Target, a bacterial Activator of Hsp90 ATPase homologue 1/2-like C-terminal domain-containing protein: MMQKALSISRHINAPRSVVYRALLDPRAIAKWKVPDGMSCQVHAFDAHEGGSFRISLTYDVPTGTGKTTAHTDTYRGRFVKLVPDQQVIEVDEFETADPALQGEMTITITLADADGGTELLATHDGLPRGVSPTDNETGWRMALAKLAALVEAR

Starting nanobody: QVQLQESGGGLVQAGGSLRLSCAASGNTSRIKTAGWYRQAPGKEREFVAGILLDVSTEYADSVKGRFTISRDNAKNTVYLQMNSLKPEDTAVYYCAVVKRLSPFEEENFDYWGQGTQVTVSS

Predicted starting complex, target first:
């Protein structure tokens, strides 16, 4: 049974075009779309409708633990719809053997002008059963804060 | 302040069509999210359709493929085209809007219309 859709919003003090570009720039994604304590590697990123991407997130190792093996979560997806400066719809899935984490998740990011900046709404449909909705929301709120900081820089 | 007025309801036979209109007046700039809800006698009000800006729509499963939400920003009006109507579509239909991008949960809407009755006979 699929979990209920999850939505997160954020105000960003930058124009929609700047925000939109950061949503589709692999260098920006490697900076903002990364949970704390993890590193990001973008293996493929084709920012067109129908284009695909593949990204790995690797847990950082604790200091002083010696030979700790890093764990990596890899996901792939495609861009279903790109409306310049207004909307990105992508479909993602984890590369995993765990049935609880299998399946496609649809992520819709909508941008609108708001008070001299951008209002962003991110909606997630089809969250796999094995993904905590609360952890997913927390991770996205942190990622969107990083996006805001990245695009609001001097 | 935004005031909403629904129109276009009425009595229609099963299989027929109606187009509901929701005219917004007052300070209507920055209306970003709009939706339609309905309430049948003895039931809780339920989501029917929603639209973000003019780019994304969502529908309740019971109306998918039969209903279409749209908006005309020049007229400050939100529409619900209802085709292939069934007796179970009988309800008071309410439009709702909010001045931000928002999920279509009922508590997220700040402005509501009075409602318009739709009655679908066998």
């Amino acid at each position: 049974m699929m979990q209920k859709a999850l939505s997160i919003s954020r105000h960003i003090n930058a124009p929609r075009s700047v925000v939109y570009r950061a949503l589709l720039d692999p260098r920006a994604i490697a900076k903002w779309k990364v949970p704390d304590g993890m590193s990001c590697q973008v293996h493929a990123f084709d920012a067109h409708e129908g284009g695909s991407f593949r990204i790995s997130l690797t847990y950082d190792v604790p200091t002083g633990t010696g030979k700790t093996t890093a764990h990596t979560d890899t996901y792939r997806g495609r861009f279903v719809k790109l409306v310049p400066d207004q909307q990105v719809i992508e479909v993602d899935e984890f590369e995993t053997a765990d049935p609880a984490l299998q399946g496609e998740m649809t992520i819709t990011i909508t941008l609108a002008d708001a008070d001299g900046g951008t209002e962003l709404l991110a909606t997630h449909d089809g969250l796999p059963r094995g993904v905590s909705p609360t952890d997913n929301e927390t991770g996205w709120r942190m990622a969107l804060a990083k996006l805001a900081a990245l695009v609001e820089a001097r | 302040q935004v005031q909403l007025q629904e129109s276009g309801g009425g009595l229609v036979q099963a299989g027929g069509s109606l187009r509901l209109s929701c005219a917004a007046s007052g300070n209507t700039s920055r209306i970003k999210t709009a939706g339609w809800y309905r309430q049948a006698p003895g039931k809780e009000r339920e989501f029917v359709a929603g639209i973000l800006l003019d780019v994304s729509t969502e529908y309740a499963d019971s109306v998918k493929g039969r209903f279409t939400i749209s908006r005309d920003n020049a007229k400050n009006t939100v529409y619900l085209q209802m085709n292939s109507l069934k007796p179970e579509d009988t309800a008071v239909y309410y439009c709702a809007v909010v001045k931000r991008l928002s999920p279509f949960e009922e508590e997220n809407f700040d402005y509501w219309g009075q409602g318009t009755q739709v009655t679908v006979s066998s």

The site lay on the target's β-strands, where Thr110, Ala112 and Leu121 offered nonpolar surface beside the acidic Asp113 and Glu119, with Lys81, Gln86 and Gln87 on another side. The nanobody, numbered sequentially here, reached it with all three loops: Arg30 and Lys32 in CDR1, Leu52, Leu53, Val55 and Ser56 in CDR2, and Leu101 in CDR3. Every structure and binding effect described here was predicted by computation, not measured. Each step mutated the baseline, the best nanobody up to that point.

The first step combined R30L and L52Y, and the result was expected to be a weaker binder. Arg30 had formed a salt bridge with the target's Asp115, while Leu52 had rested against its Leu121. The variant could not be placed reliably on the target. Lost charge or added bulk might have mattered, but the two mutations could not be judged separately.

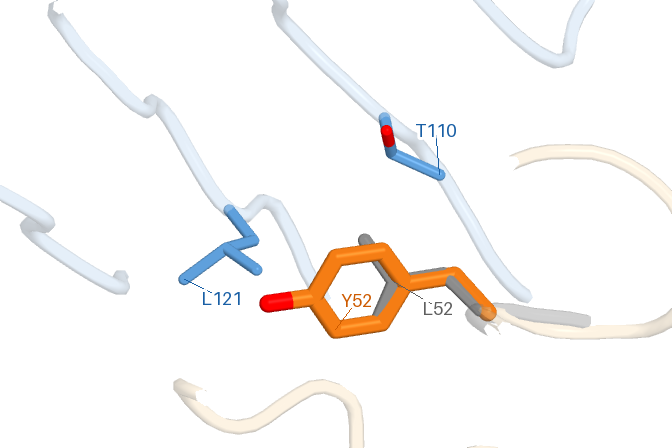
L52Y is shown with Thr110 and Leu121, the old side chain in gray, the new one in orange and the target's residues in blue. Dashes in these pictures mark polar contacts in a single prediction; the text counts only contacts that most of the models share.

R100Q, in CDR3, also gave an expected weaker binder. Arg100 had only grazed the target's Glu119, yet with glutamine there was no dependable model of the complex. A positive charge near this acidic patch may have helped without a close contact.

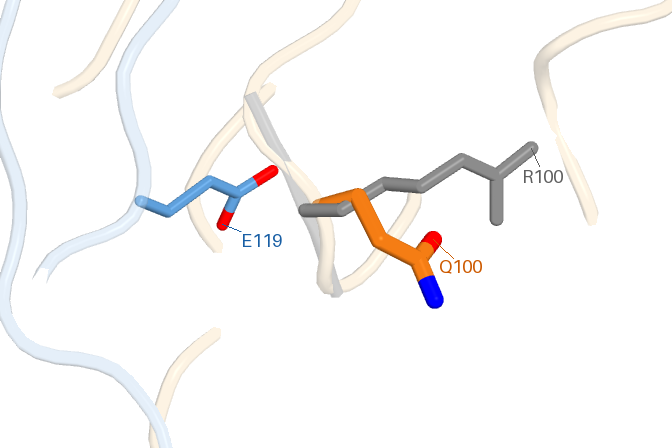
R100Q is shown with the target's Glu119.

With R30W, the nanobody was expected to be a stronger binder, and it became the baseline. The salt bridge to the target's Asp115 gave way to tryptophan lying against Asp113. Exposed salt bridges often contribute little because water competes for both charges, which may be why this one could be spared.

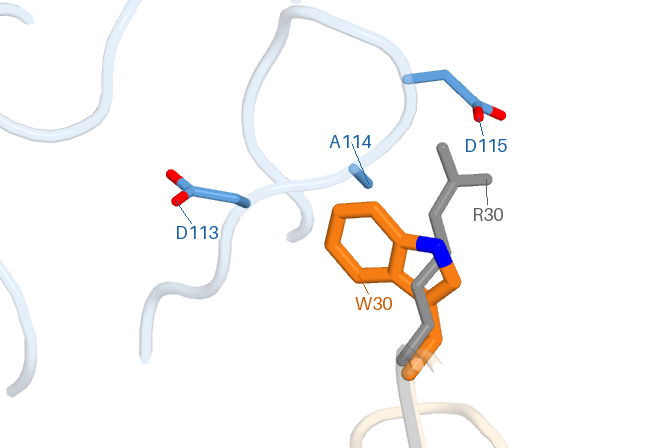
R30W is shown with the target's Asp113, Ala114 and Asp115.

The next step paired D54P in CDR2 with F104N in CDR3, for an expected far weaker binder. Asp54 had brushed the target's Gln86 and Phe104 its Met2, and the variant had no trustworthy placement. Such light contacts explained little. Proline could have distorted CDR2, or losing the aromatic ring could have loosened CDR3.

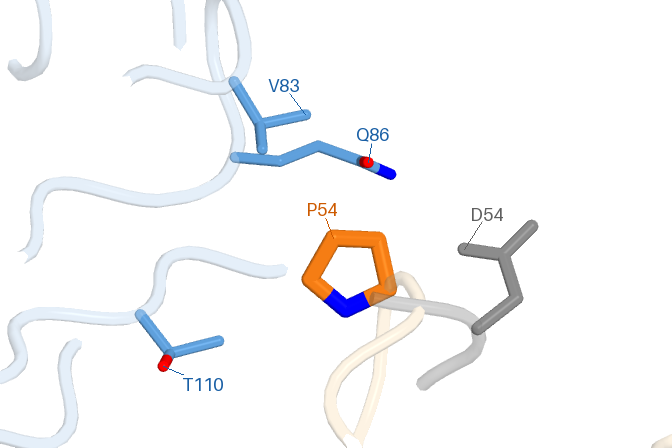
D54P is shown with the target's Val83, Gln86 and Thr110.

E107Y was likewise expected to make a much weaker binder. Glu107 had been at the edge of contact with the target's Lys4, and the tyrosine variant found no convincing position. The carboxylate may have supplied a longer-range attraction or supported the shape of CDR3.

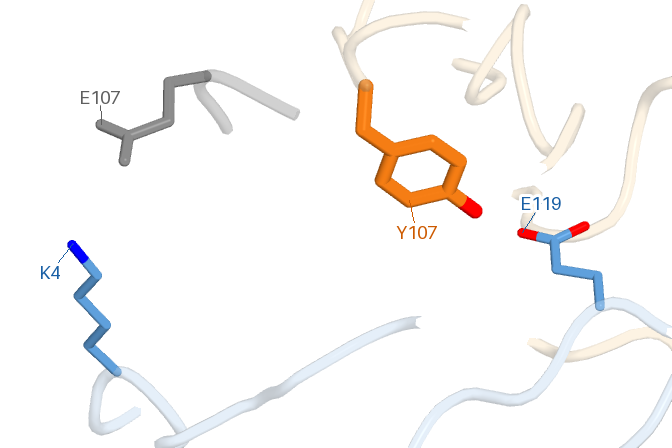
E107Y is shown with the target's Lys4 and Glu119.

After P103T, the prediction was for a stronger binder, and the mutation joined Trp30 in the baseline. Pro103 had pressed against the target's Ser7 and Leu121, whereas threonine touched Ser7, Leu121 and Thr123 only lightly. Closer packing was therefore not the explanation. Removing proline's backbone constraint may have let CDR3 settle more comfortably.

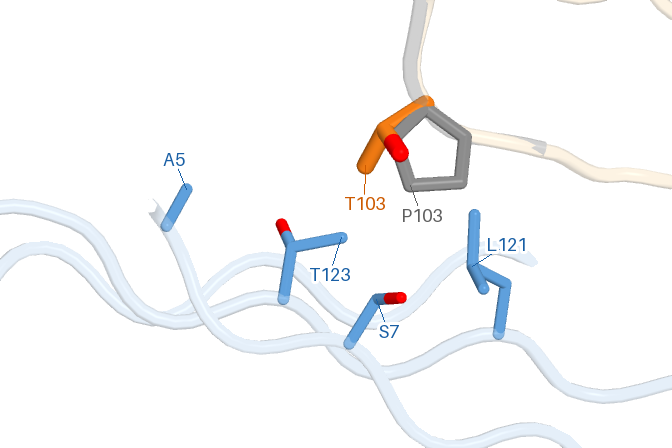
P103T is shown with the target's Ala5, Ser7, Leu121 and Thr123.

Changing the same position again with T103L produced what was expected to be a far weaker binder. Threonine's light contacts with the target's Ser7, Leu121 and Thr123 gave way to an uncertain complex. Leucine extends farther than threonine or proline and was perhaps too long for the space above the strands.

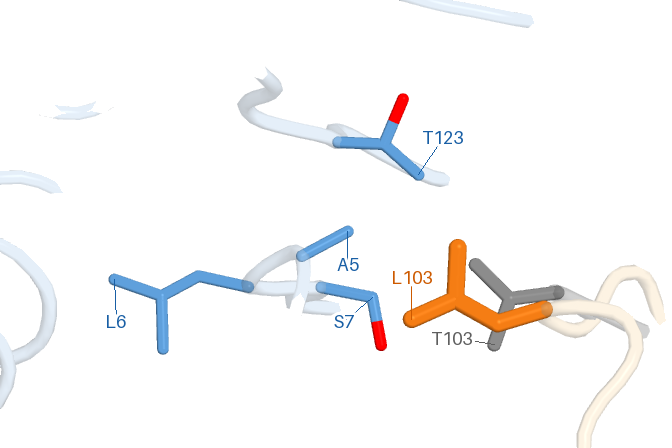
T103L is shown with the target's Ala5, Leu6, Ser7 and Thr123.

D54N was expected to leave the nanobody a far weaker binder. Asp54 had scarcely met the target's Gln86, but the asparagine variant could not be positioned with confidence. Because asparagine keeps nearly the same shape, the result pointed to the carboxylate's charge or hydrogen bonding, possibly within CDR2 itself. It also suggested that losing Asp54 could have accounted for the earlier D54P and F104N result.

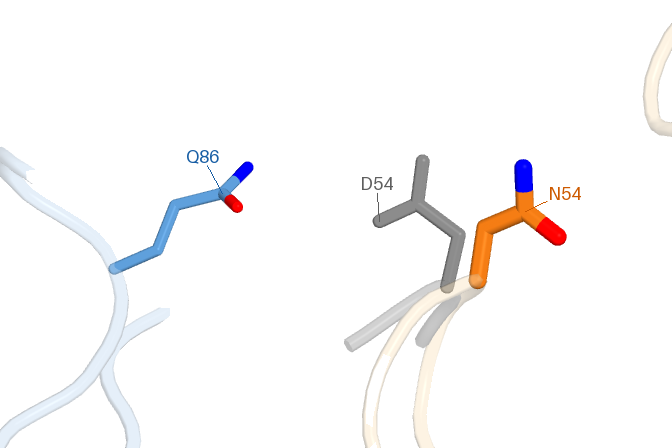
D54N is shown with the target's Gln86.

A weaker binder was expected from L101M. Like leucine, methionine packed against the target's Thr110, Leu111, Ala112, Glu119, Leu120 and Leu121 and kept a backbone hydrogen bond to Glu119. The contacts did not distinguish the two. Leucine's branched, less flexible side chain may simply have fitted this patch better.

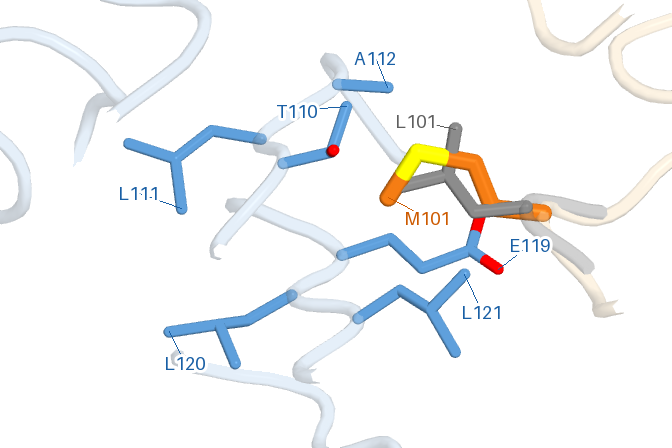
L101M is shown with the target's Thr110, Leu111, Ala112, Glu119, Leu120 and Leu121.

W30S and S102A together gave an expected stronger binder, and both were carried into the baseline alongside Thr103. Ser30 made no lasting target contact, giving up tryptophan's packing against Asp113. Ala102 skimmed the target's Leu121 just as serine had. A methyl group might suit that nonpolar neighbor better than a hydroxyl, but neither mutation could be credited alone. Contact from position 30 was evidently not essential.

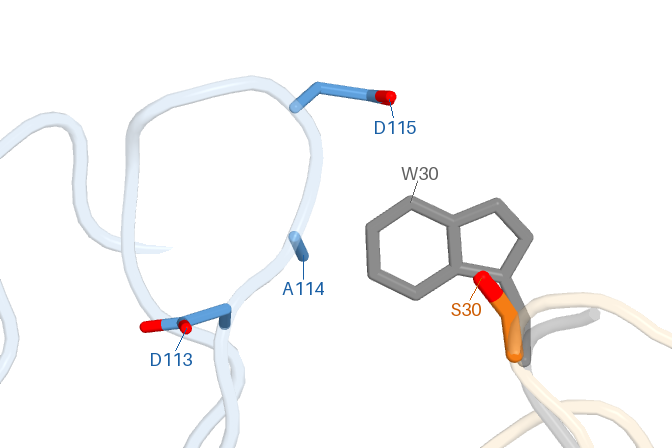
W30S is shown with the target's Asp113, Ala114 and Asp115.

With K32N, the nanobody was expected to be about as strong a binder as the baseline, which stayed in place. Lys32 had packed on the target's Ala112, hydrogen-bonded to the Asp113 backbone and formed a salt bridge with Glu119. Asparagine made just a hydrogen bond to Glu119, while the nanobody's Leu53 gained contact with Thr110. That polar link and the added packing may have offset what was lost.

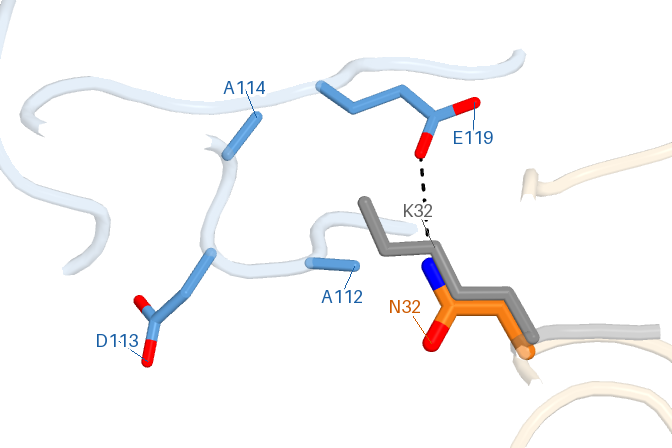
K32N is shown with the target's Ala112, Asp113, Ala114 and Glu119.

Combining L52F with T103V led to an expected much weaker binder. In the baseline, Leu52 now lay against the target's Thr110, and Thr103 lightly touched Ser7, Leu121 and Thr123. No reliable complex emerged for the variant. As with L52Y, an aromatic ring might have crowded CDR2, though this step alone could not exclude the valine.

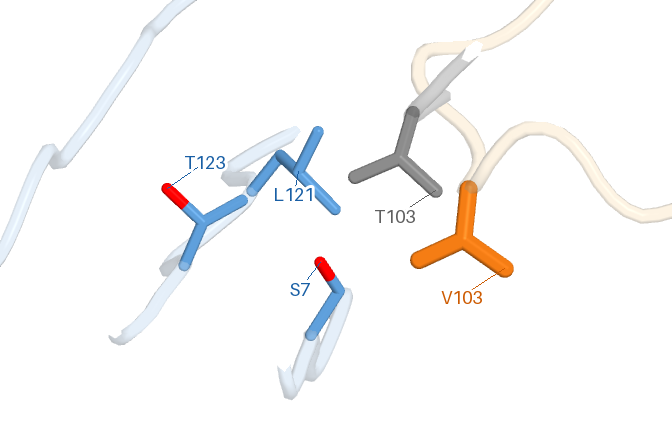
T103V is shown with the target's Ser7, Leu121 and Thr123.

The pair S30R and K32N was expected to be neither a stronger nor a weaker binder, and was not kept. Arginine restored the salt bridge to the target's Asp115 where serine had made no steady contact. Asn32 again replaced lysine's contacts with a hydrogen bond to Glu119, and Leu53 again reached Thr110. Since K32N alone had also been neutral, the restored salt bridge appeared to add little.

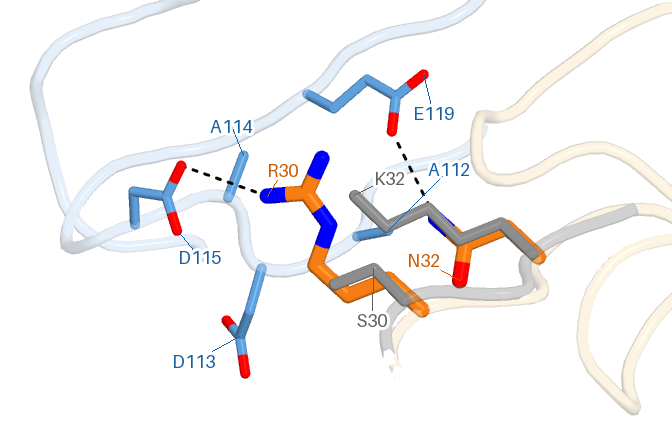
K32N and S30R are shown with the target's Ala112, Asp113, Ala114, Asp115 and Glu119.

When K32N was joined by T103V, expected binding strength was again essentially unchanged, and the baseline stood. Asn32 kept only its hydrogen bond to the target's Glu119, and valine made the same glancing contacts as threonine with Ser7, Leu121 and Thr123. The two have similar shapes, so compact size seemed to matter more at position 103 than the hydroxyl. This made L52F the likelier cause of the earlier loss with T103V.

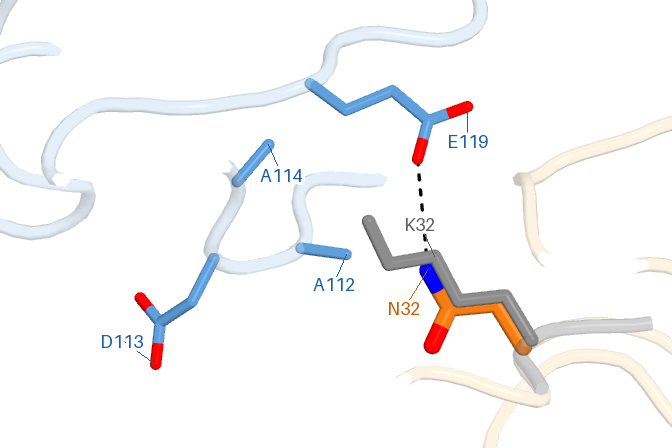
K32N is shown with the target's Ala112, Asp113, Ala114 and Glu119.

L101V was expected to be a far weaker binder. Leu101 had spanned the target's Thr110, Leu111, Ala112, Glu119 and Leu121, with a backbone hydrogen bond to Glu119, and the valine variant lacked a credible placement. Valine is shorter and branches next to the backbone, so it probably could not reach across the patch. Taken with L101M, this suggested that both reach and shape counted.

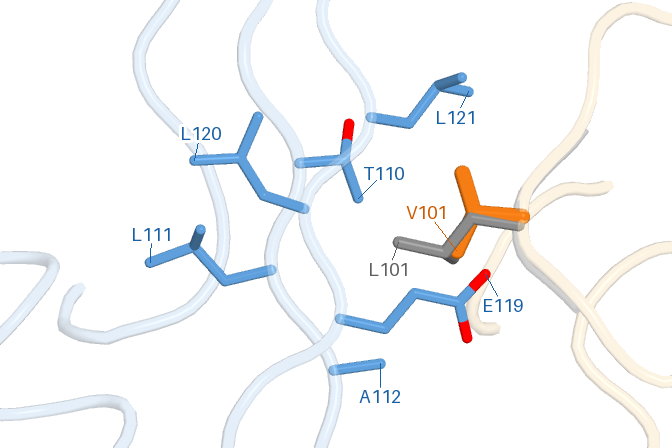
L101V is shown with the target's Thr110, Leu111, Ala112, Glu119, Leu120 and Leu121.

For L53F, the expectation was a much weaker binder. Leu53 had sat against the target's Ala112, whereas phenylalanine held no consistent target contact. The larger, rigid ring apparently could not settle where leucine had, so extra hydrophobic bulk brought less packing.

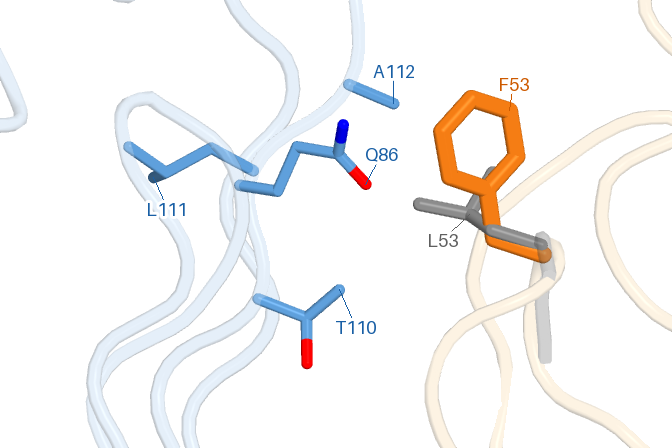
L53F is shown with the target's Gln86, Thr110, Leu111 and Ala112.

The best design overall differed from the start by R30S, S102A and P103T. It was expected to be a far stronger binder than the starting nanobody, although confidence in its modelled interface was only moderate.

Final nanobody: QVQLQESGGGLVQAGGSLRLSCAASGNTSSIKTAGWYRQAPGKEREFVAGILLDVSTEYADSVKGRFTISRDNAKNTVYLQMNSLKPEDTAVYYCAVVKRLATFEEENFDYWGQGTQVTVSS

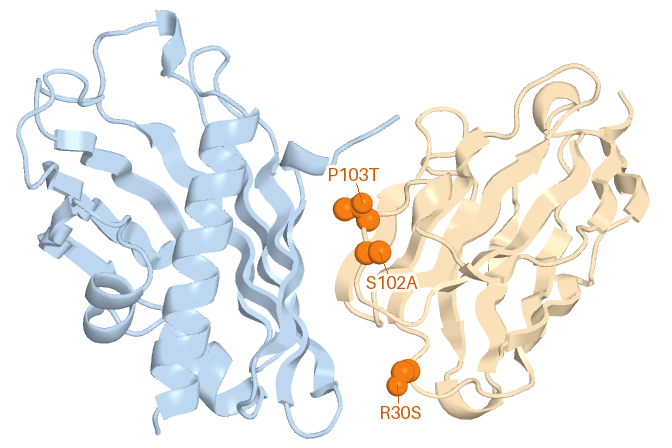
The whole final complex is shown with the target in pale blue, the nanobody in pale orange and the side chains that differ from the start as orange spheres.

The predictions favored an interface built on the nanobody's leucines. Leu101 covered the target's strands around Thr110, Ala112 and Leu121 and bonded through its backbone to Glu119, and neither methionine nor valine matched it. Leu52 and Leu53 met Thr110 and Ala112. Aromatic replacements there were disfavored, directly at 53 and by inference from paired mutations at 52. Val55 kept a backbone hydrogen bond to the target's Lys81 and packed on Gln86 and Gln87, while Ser56 hydrogen-bonded to Gln87, though neither was varied. Position 32 worked with either lysine or asparagine as a polar partner for Glu119.

Around that core, the predictions favored a compact threonine or valine at nanobody position 103 over proline and especially leucine, and serine at 30 together with alanine at 102, with no need for a salt bridge to the target's Asp115. They also argued against treating light contacts as free positions: the nanobody's Asp54, Arg100 and Glu107 hardly met the target, yet every neutral replacement tried for them was expected to weaken binding.